The target was a GIY-YIG nuclease family protein from Cytophagales.

Target sequence: MPCRVGITTDPAKRKSYWESQVIGLKNWKILASYNAKSKALEHEKRYAERYGCKLSLGGVDGKGSWSVYRFEYLRTKPEKKPKS

Starting antibody Fv, numbered sequentially along each chain: VH: QVQLVQSGAEVKKPGSSVKVSCKASGGLSEDSIISWVRQAPGQGLEWMGWIMLFLGLTNYAQKFQGRVIITADESSNTAYMELNSLKSEDTAVYYCAKLNTQIDPSSGYSVPTPFDIWGQGTMVTVSS VL: DIVLTQTPLSLPVSLGDQASISCRSSQSLVNSSGLTTLHWYLQKPGQSPKLLIYKASNRASGVPDRFSGSGSGTDFTLKISRVEAEDLGVYFCSQNLFLPLFTFGAGTKLELK

A model of the two together, with the target as the first chain:
């Protein structure tokens, strides 16, 4: 089952984003939170290498702690359509 | 139930290195962290660094950066701490201790737990 | 770097006394979620440290209710309402506000006078 790892300063908002982007999202987990983006990025990289998860494209700079998250999914949803 | 069992006491000469092992019995999870803390005779506790055993991800206290190397052998659930260029001031009991991260439900962030399990300690004596 | 300063360094007592130990942090130990990340450990003679109080005021499993922790921000206190012989040893405060860094106070030795 494919998995993805990323970083975020807003875990709840980021989870909602991925729920909108993939089908069958499960096993969402916050692995750790750091006060430095560089430490979260290092953790993300190690996790991706260890478990073969796809990296999420870079986190958005923001205030607060940098959380490393992971989840599994069945497949990515088809390309987004214009609003209907 | 996790237990941490450390290697036995060591006597070393100045300038040499020591490598202490810490074997975890029972289930570690991917968010488990093994930390190393030392205590010189009559002194307080001094954090040295930690490793997430399954990722090999390490972090070191600034004081020990460059002298300490923390490694792991996932197949044996064992962490190692190597301290190089030993001096008499490095005479201490060396502990490993385990912590995890856990979700704070109010923020959604993952915060470190306190050190809930400690090894028995390993006395390292550095004498000329 | 967060520095924890404990006072006193030595606290002589008689059994049955009330004891009070202070830990002061060089910066706030309240994380971005409002949690206090200050913990207390007891190290009895010849033993490894053991968790006593977590998140400033929560007793660890098996810790008697004569132990209480209080404080927030930068100033924290551990109190023992009536000291028993099993309470003798060195008390350490510790912080783990965020990964990756941890620190300990210098310790307070609770001993019989």
């Amino acid at each position: 089952m494919p998995c993805r790892v990323g970083i975020t300063t807003d875990p709840a908002k980021r989870k909602s984003y991925w729920e909108s982007q993939v089908i069958g999202l499960k096993n969402w987990k916050i692995l750790a939170s750091y006060n430095a983006k560089s430490k979260a990025l290092e953790h993300e990289k190690r996790y991706a290498e260890r478990y073969g998860c796809k990296l999420s494209l870079g986190g958005v700079d923001g205030k607060g702690s940098w959380s490393v998250y992971r989840f599994e999914y069945l497949r990515t949803k088809p390309e987004k359509k214009p609003k209907s | 139930q996790v237990q941490l069992v450390q290697s036995g006491a060591e006597v070393k000469k100045p300038g040499s290195s020591v490598k202490v092992s810490c074997k975890a019995s029972g289930g570690l999870s991917e968010d488990s962290i093994i930390s190393w803390v030392r205590q010189a005779p009559g002194q307080g506790l001094e954090w040295m660094g930690w490793i997430m055993l399954f990722l090999g991800l390490t972090n070191y206290a600034q004081k020990f950066q460059g002298r300490v190397i923390i490694t792991a052998d996932e197949s044996s659930n064992t962490a190692y701490m190597e301290l190089n260029s030993l001096k008499s001031e490095d005479t201490a009991v060396y502990y490993c201790a385990k912590l995890n991260t856990q979700i704070d439900p109010s923020s959604g962030y993952s915060v470190p737990t306190p050190f809930d399990i400690w090894g028995q300690g390993t006395m390292v004596t550095v004498s000329s | 770097d967060i520095v924890l300063t404990q006072t006193p360094l030595s606290l002589p007592v008689s059994l049955g006394d009330q004891a009070s130990i202070s830990c002061r942090s060089s910066q706030s130990l309240v994380n971005s979620s409002g949690l206090t990340t200050l913990h207390w450990y007891l190290q009895k003679p010849g033993q490894s440290p053991k968790l006593l109080i977590y998140k400033a005021s929560n007793r660890a499993s098996g810790v008697p209710d004569r132990f209480s922790g209080s404080g927030s921000g930068t100033d924290f206190t551990l109190k023992i309402s009536r000291v028993e012989a099993e309470d003798l040893g060195v008390y350490f405060c510790s912080q783990n506000l965020f990964l990756p860094l941890f620190t300990f106070g210098a310790g307070t030795k609770l001993e019989l006078k």

All structures and binding outcomes described here were computed, and none came from an assay.

The first step introduced light S33V and F98L, and this variant was predicted to outperform the starting design. In CDR-L3, light Phe98 had rested against target Asn35 and Ser65. The leucine kept both and also reached target Ser33 and Tyr34, so a smaller, more flexible side chain may have fitted this strand end better than a flat ring. Light residue 33 had no steady contact before or after, although the pairing left the credit uncertain.

Elsewhere, heavy Glu30 settled against target Tyr51, and heavy Tyr109 replaced heavy Ile103 against target Ile30. Heavy Thr101 and Tyr109 lost hydrogen bonds to the target backbone. Both mutations were carried forward, making this variant the reference.

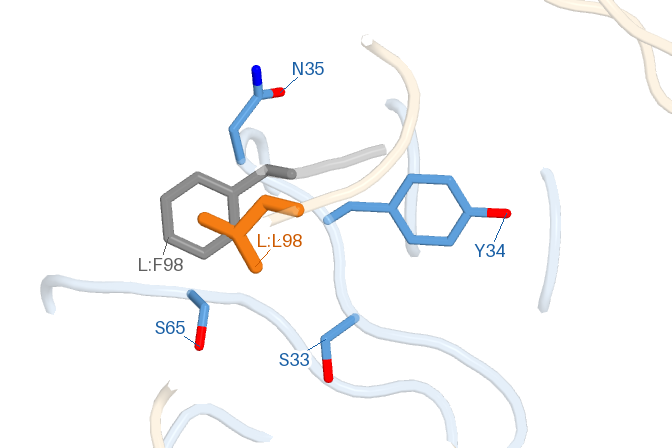
Light F98L beside target Ser33, Tyr34, Asn35 and Ser65, with the old side chain gray, the new one orange and the target blue. Each close-up shows one of several predicted models, with close polar atoms joined by dashes; the text counts only contacts that most of the models share.

With heavy L99M, light S32G and light L101D, the modelled complex seemed about as tightly bound as the reference. Heavy residue 99 stayed off the target, and light Gly32 gave up the serine's faint touch on target Ser65. Light residue 101 grazed target Asn35 as either leucine or aspartate, probably too lightly for charge to matter. None was kept.

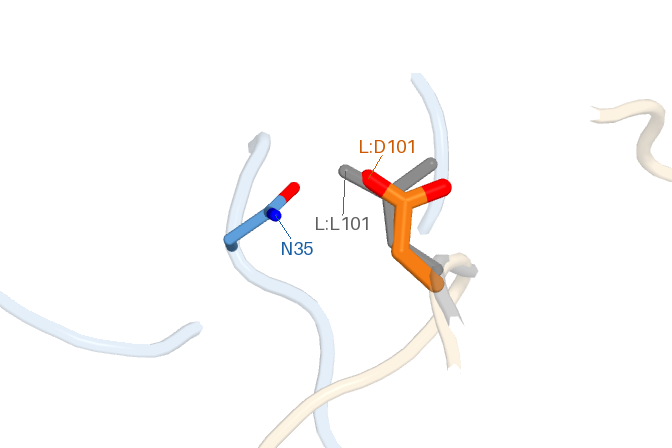
Light L101D next to target Asn35.

The next step combined heavy L53P, L99M and T101L, and the prediction was that they strengthened binding. Heavy residues 53 and 99 made no steady contact in either form. Heavy Thr101 had only brushed target Leu31, and the leucine brushed Ala32 as well, a nonpolar pair that should suit it. Heavy Leu55 also gained contact with target Tyr47, and light Pro100 with target Tyr34. My guess is that the proline stiffened CDR-H2 or the leucine improved the fit at the strand, but neither was tested alone. All three entered the reference.

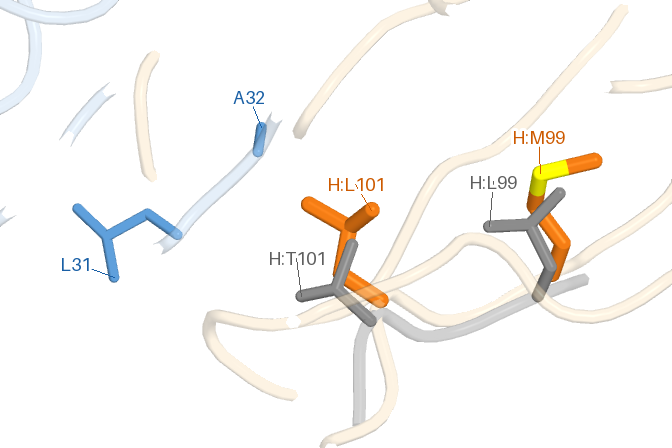
Heavy T101L and L99M, with target Leu31 and Ala32.

Predicted engagement of the target by the variant with heavy G108N and light L101D persisted essentially unchanged. In CDR-H3, heavy Gly108 had skimmed target Ile30, whereas the asparagine formed a main-chain hydrogen bond with it. Light Asp101 drifted off target Asn35, and light Leu98 lost target Tyr34. The new bond brought no net gain, and the reference stayed.

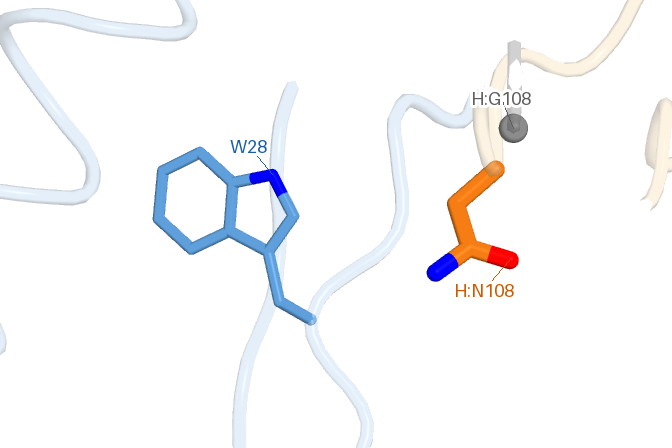
Heavy G108N near target Trp28.

A variant carrying heavy G108N with light F102I roughly matched the reference in computed binding. Heavy Asn108 again bonded to target Ile30, backbone to backbone, an interaction that does not directly use the side chain. Light residue 102 had no steady contact as phenylalanine or isoleucine, while light Pro100 lost target Tyr34. The pair was not retained.

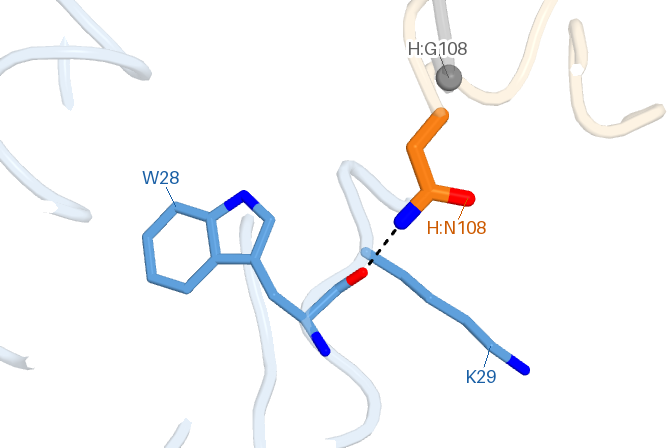
Heavy G108N with target Trp28 and Lys29.

With heavy Y109F and light L99R, the complex was predicted to be far more loosely bound. In the reference, heavy Tyr109 lay against target Pro11 and Ile30. Light Leu99 leaned on target Tyr34 while its main chain hydrogen-bonded to those of target Ser33 and Asn35. The variant could not be placed reliably, so its contacts were unknown. Phenylalanine kept the ring and removed only a hydroxyl, whereas arginine put a long, charged side chain where a compact nonpolar one had fitted. I would suspect the arginine, but the two were not separated, and both were dropped.

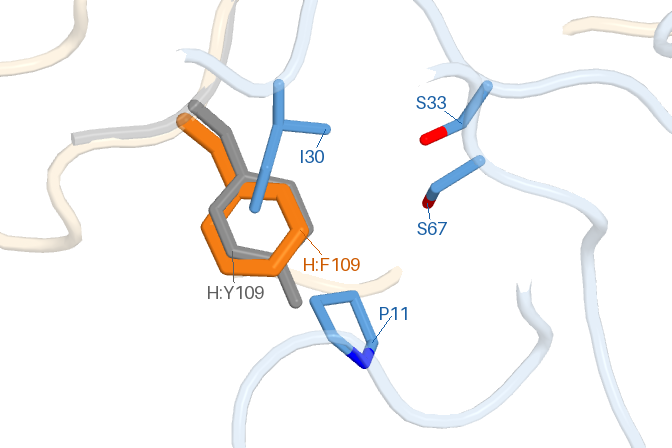
Heavy Y109F, with the variant laid onto the reference pose, among target Pro11, Ile30, Ser33 and Ser67.

Heavy G108N together with light T37S and L101D left expected binding about unchanged. This time heavy Asn108 hydrogen-bonded to the backbone of target Trp28. Light residue 37 remained clear of the target, light Asp101 lost the leucine's slight contact with target Asn35, and heavy Asn59 no longer lay snugly against target Lys39. These small changes may have cancelled, and the reference stood.

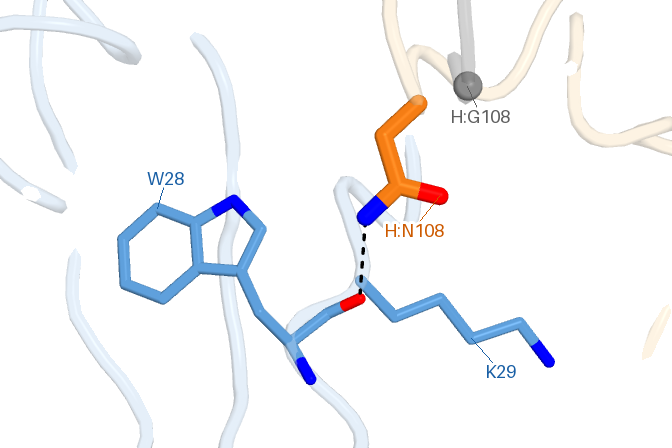
Heavy G108N alongside target Trp28 and Lys29.

Modelled engagement by the variant with heavy S32A, heavy V111I and light S32G held steady. Neither heavy position had a lasting contact before or after these conservative swaps. Light Gly32 again gave up the touch on target Ser65, which apparently contributed little. The mutations were set aside.

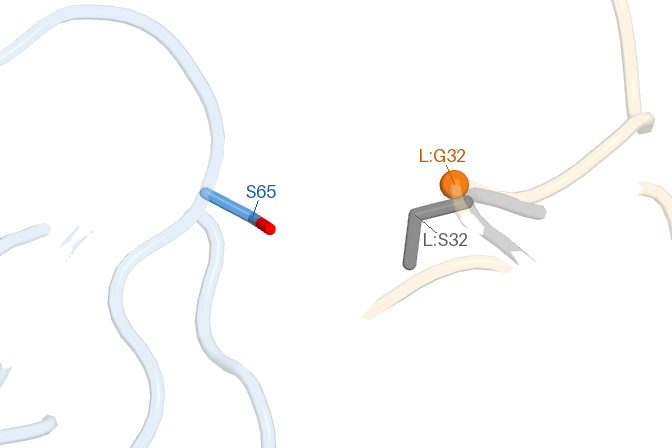
Light S32G near target Ser65.

The binder carrying heavy W50D and L57R was predicted to underperform the reference by a wide margin. Both positions belonged to CDR-H2, where heavy Trp50 had pressed against target Tyr34, and heavy Leu57 against Glu42, His43 and Arg46 on the target's helix. No trustworthy pose emerged for the variant. Aspartate would have replaced a broad aromatic surface with a small charge that is costly to bury. Arginine might have paired with target Glu42, but would also have approached target Arg46. Either mutation could have been responsible, and neither was kept.

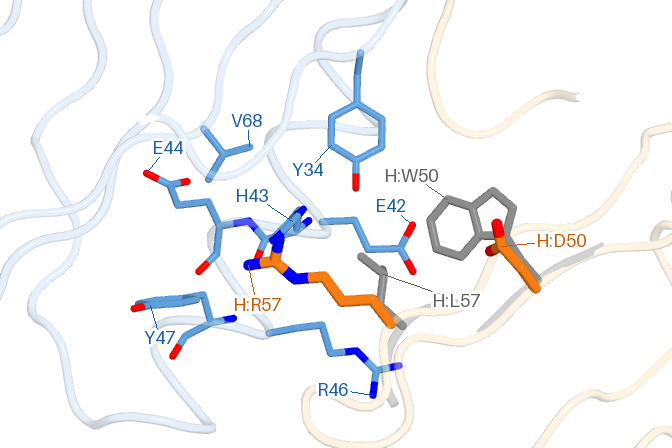
Heavy L57R and W50D, with the variant laid onto the reference pose, near target Tyr34, Glu42, His43, Arg46 and Tyr47.

With heavy M99F, N100E and S110Y, the computed complex seemed just as tightly bound. Heavy residues 99 and 100 stayed out of contact. Heavy Ser110 had touched target Leu31 and bonded to the backbone of target Ile30 through both its main chain and its hydroxyl. The tyrosine kept the main-chain bond, lost the other, and spread across target Lys29, Ile30 and Leu31. Meanwhile heavy Leu55 lost target Tyr47 and light Pro100 lost target Tyr34. The extra surface may only have offset these losses, and the reference remained.

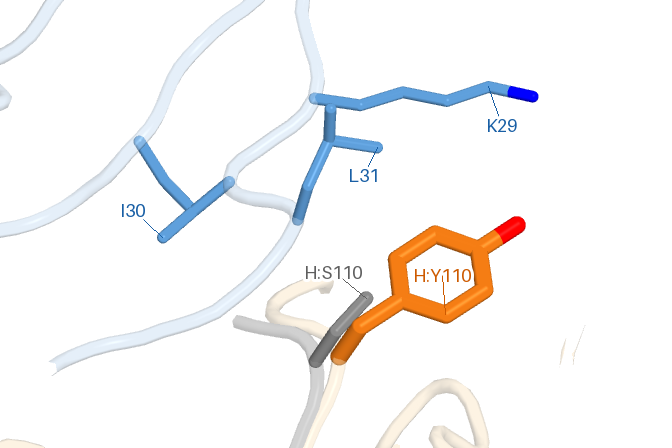
Heavy S110Y against target Lys29, Ile30 and Leu31.

Pairing heavy G108N with light V30L made no real difference to predicted binding. Heavy Asn108 formed its main-chain bond with target Ile30, and light residue 30, in CDR-L1, had no steady contact at either size. Neither was adopted.

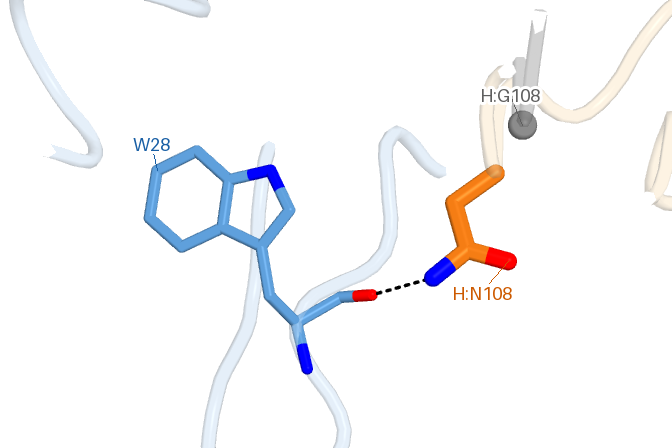
Heavy G108N in the vicinity of target Trp28.

For the variant with heavy G108N and light T36N, predicted engagement stayed much the same. Heavy Asn108 now bonded to the backbones of both target Trp28 and Ile30, and heavy Ser110 added a bond to that of target Leu31. Light residue 36 stayed off the target, and light Pro100 lost target Tyr34. Hydrogen bonds along this edge probably did little more than replace bonds to water, which would fit every step containing G108N. The reference was unchanged.

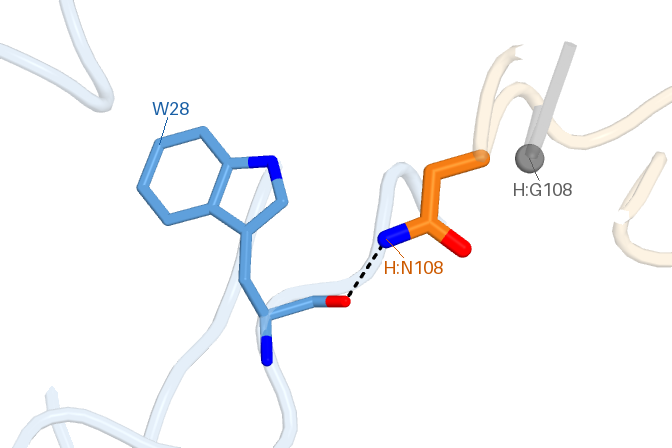
Heavy G108N beside target Trp28.

A binder bearing heavy Q102K and light S32G was computed to bind about as well as the reference. Like the glutamine before it, heavy Lys102 found no steady partner, and light Gly32 shed only the marginal contact with target Ser65. Neither went forward.

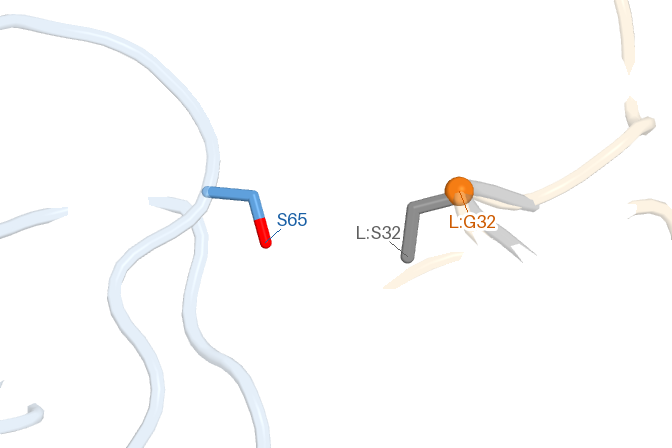
Light S32G and target Ser65.

With heavy L101E and light L99I, the modelled complex seemed much more loosely bound. Heavy Glu101 traded the leucine's glancing contacts with target Leu31 and Ala32 for a salt bridge to target Lys29. Light Ile99 lay against target Ala32, having lost target Tyr34 and the main-chain bonds to target Ser33 and Asn35.

The whole binder shifted. Heavy Tyr109, heavy Ser110 and light Ser32 picked up target Trp28, Lys29 and Pro11, respectively, but heavy Leu55 left target His43 and Arg46, and heavy Glu30 lost its hydrogen bond to target Tyr51. Isoleucine's branch near the backbone may have disturbed the pairing, or the glutamate may have pulled the binder over. Both were discarded.

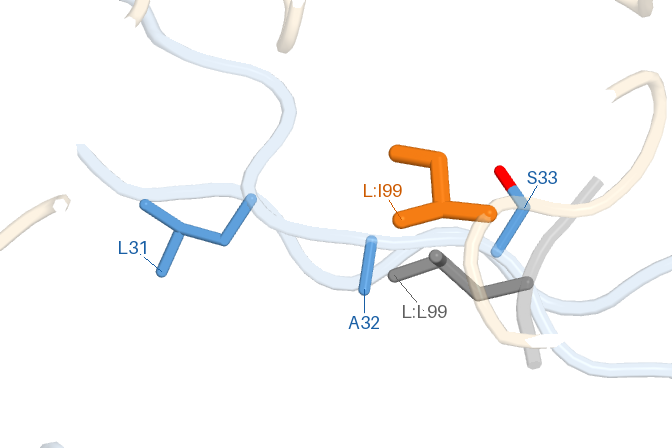
Light L99I with target Leu31, Ala32 and Ser33, the reference binder laid onto the new pose.

Heavy F54K with light L99P was predicted to weaken binding. Heavy Lys54 kept the phenylalanine's backbone hydrogen bond and side-chain contact with target Arg50, but brought a like charge close to it. Light Pro99 retained the main-chain bond to target Ser33 while losing Asn35 and Tyr34, consistent with proline having no amide hydrogen to donate.

The pose moved again. Heavy Asp31 gained a salt bridge to target Lys29, heavy Leu55 slid from target His43 and Arg46 to Tyr51, and heavy Glu30 lost its bond to that tyrosine. Repulsion and broken backbone pairing were both plausible causes, and neither mutation was kept.

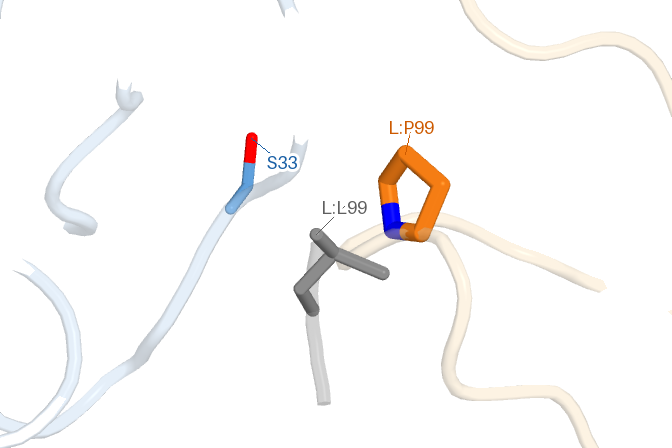
Light L99P with target Ser33, the reference binder laid onto the new pose.

The best design overall was therefore the one from the third step, carrying light S33V and F98L and heavy L53P, L99M and T101L. It was predicted to bind far better than the start, with a confidently modelled interface.

Final sequence: VH: QVQLVQSGAEVKKPGSSVKVSCKASGGLSEDSIISWVRQAPGQGLEWMGWIMPFLGLTNYAQKFQGRVIITADESSNTAYMELNSLKSEDTAVYYCAKMNLQIDPSSGYSVPTPFDIWGQGTMVTVSS VL: DIVLTQTPLSLPVSLGDQASISCRSSQSLVNSVGLTTLHWYLQKPGQSPKLLIYKASNRASGVPDRFSGSGSGTDFTLKISRVEAEDLGVYFCSQNLLLPLFTFGAGTKLELK

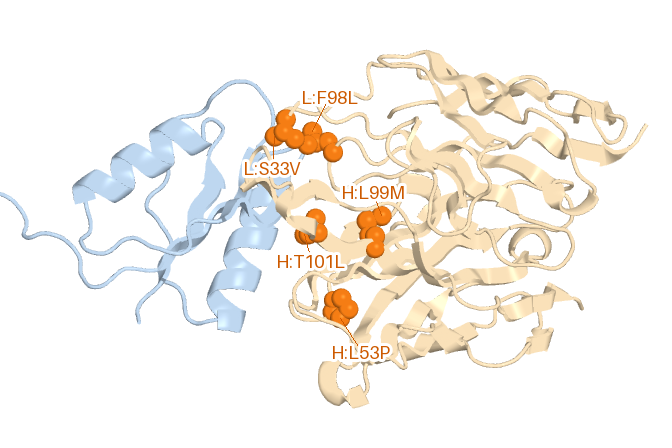
The final complex, with the target pale blue, the binder pale orange and the side chains that differ from the start as orange spheres.

Taken together, the predictions favored a binder that held both the target's helix from Lys39 to Tyr51 and its strand from Ile30 to Tyr34. On the helix, they favored nonpolar side chains at heavy Met52, Phe54, Leu55 and Leu57. Polar partners surrounded these, with heavy Asn59 at target Lys39, heavy Glu30 at target Tyr51 and heavy Glu74 at target Arg50.

On the strand, target Tyr34 was best served by heavy Trp50 and light Leu98, Leu99 and Pro100, while heavy Tyr109 and Ser110 held the Ile30 end. Light 99 appeared to need leucine's shape and a backbone free to pair with target Ser33 and Asn35, since arginine, isoleucine and proline each appeared only in poorer variants.

Every setback involved paired mutations, so the cautions are inferences. The predictions argued against charges at heavy 50, 54, 57 and 101, and against reaching for target Lys29 at the expense of the helix. Extra hydrogen bonds from heavy 108 and the changes tried in CDR-L1 offered no clear benefit of their own.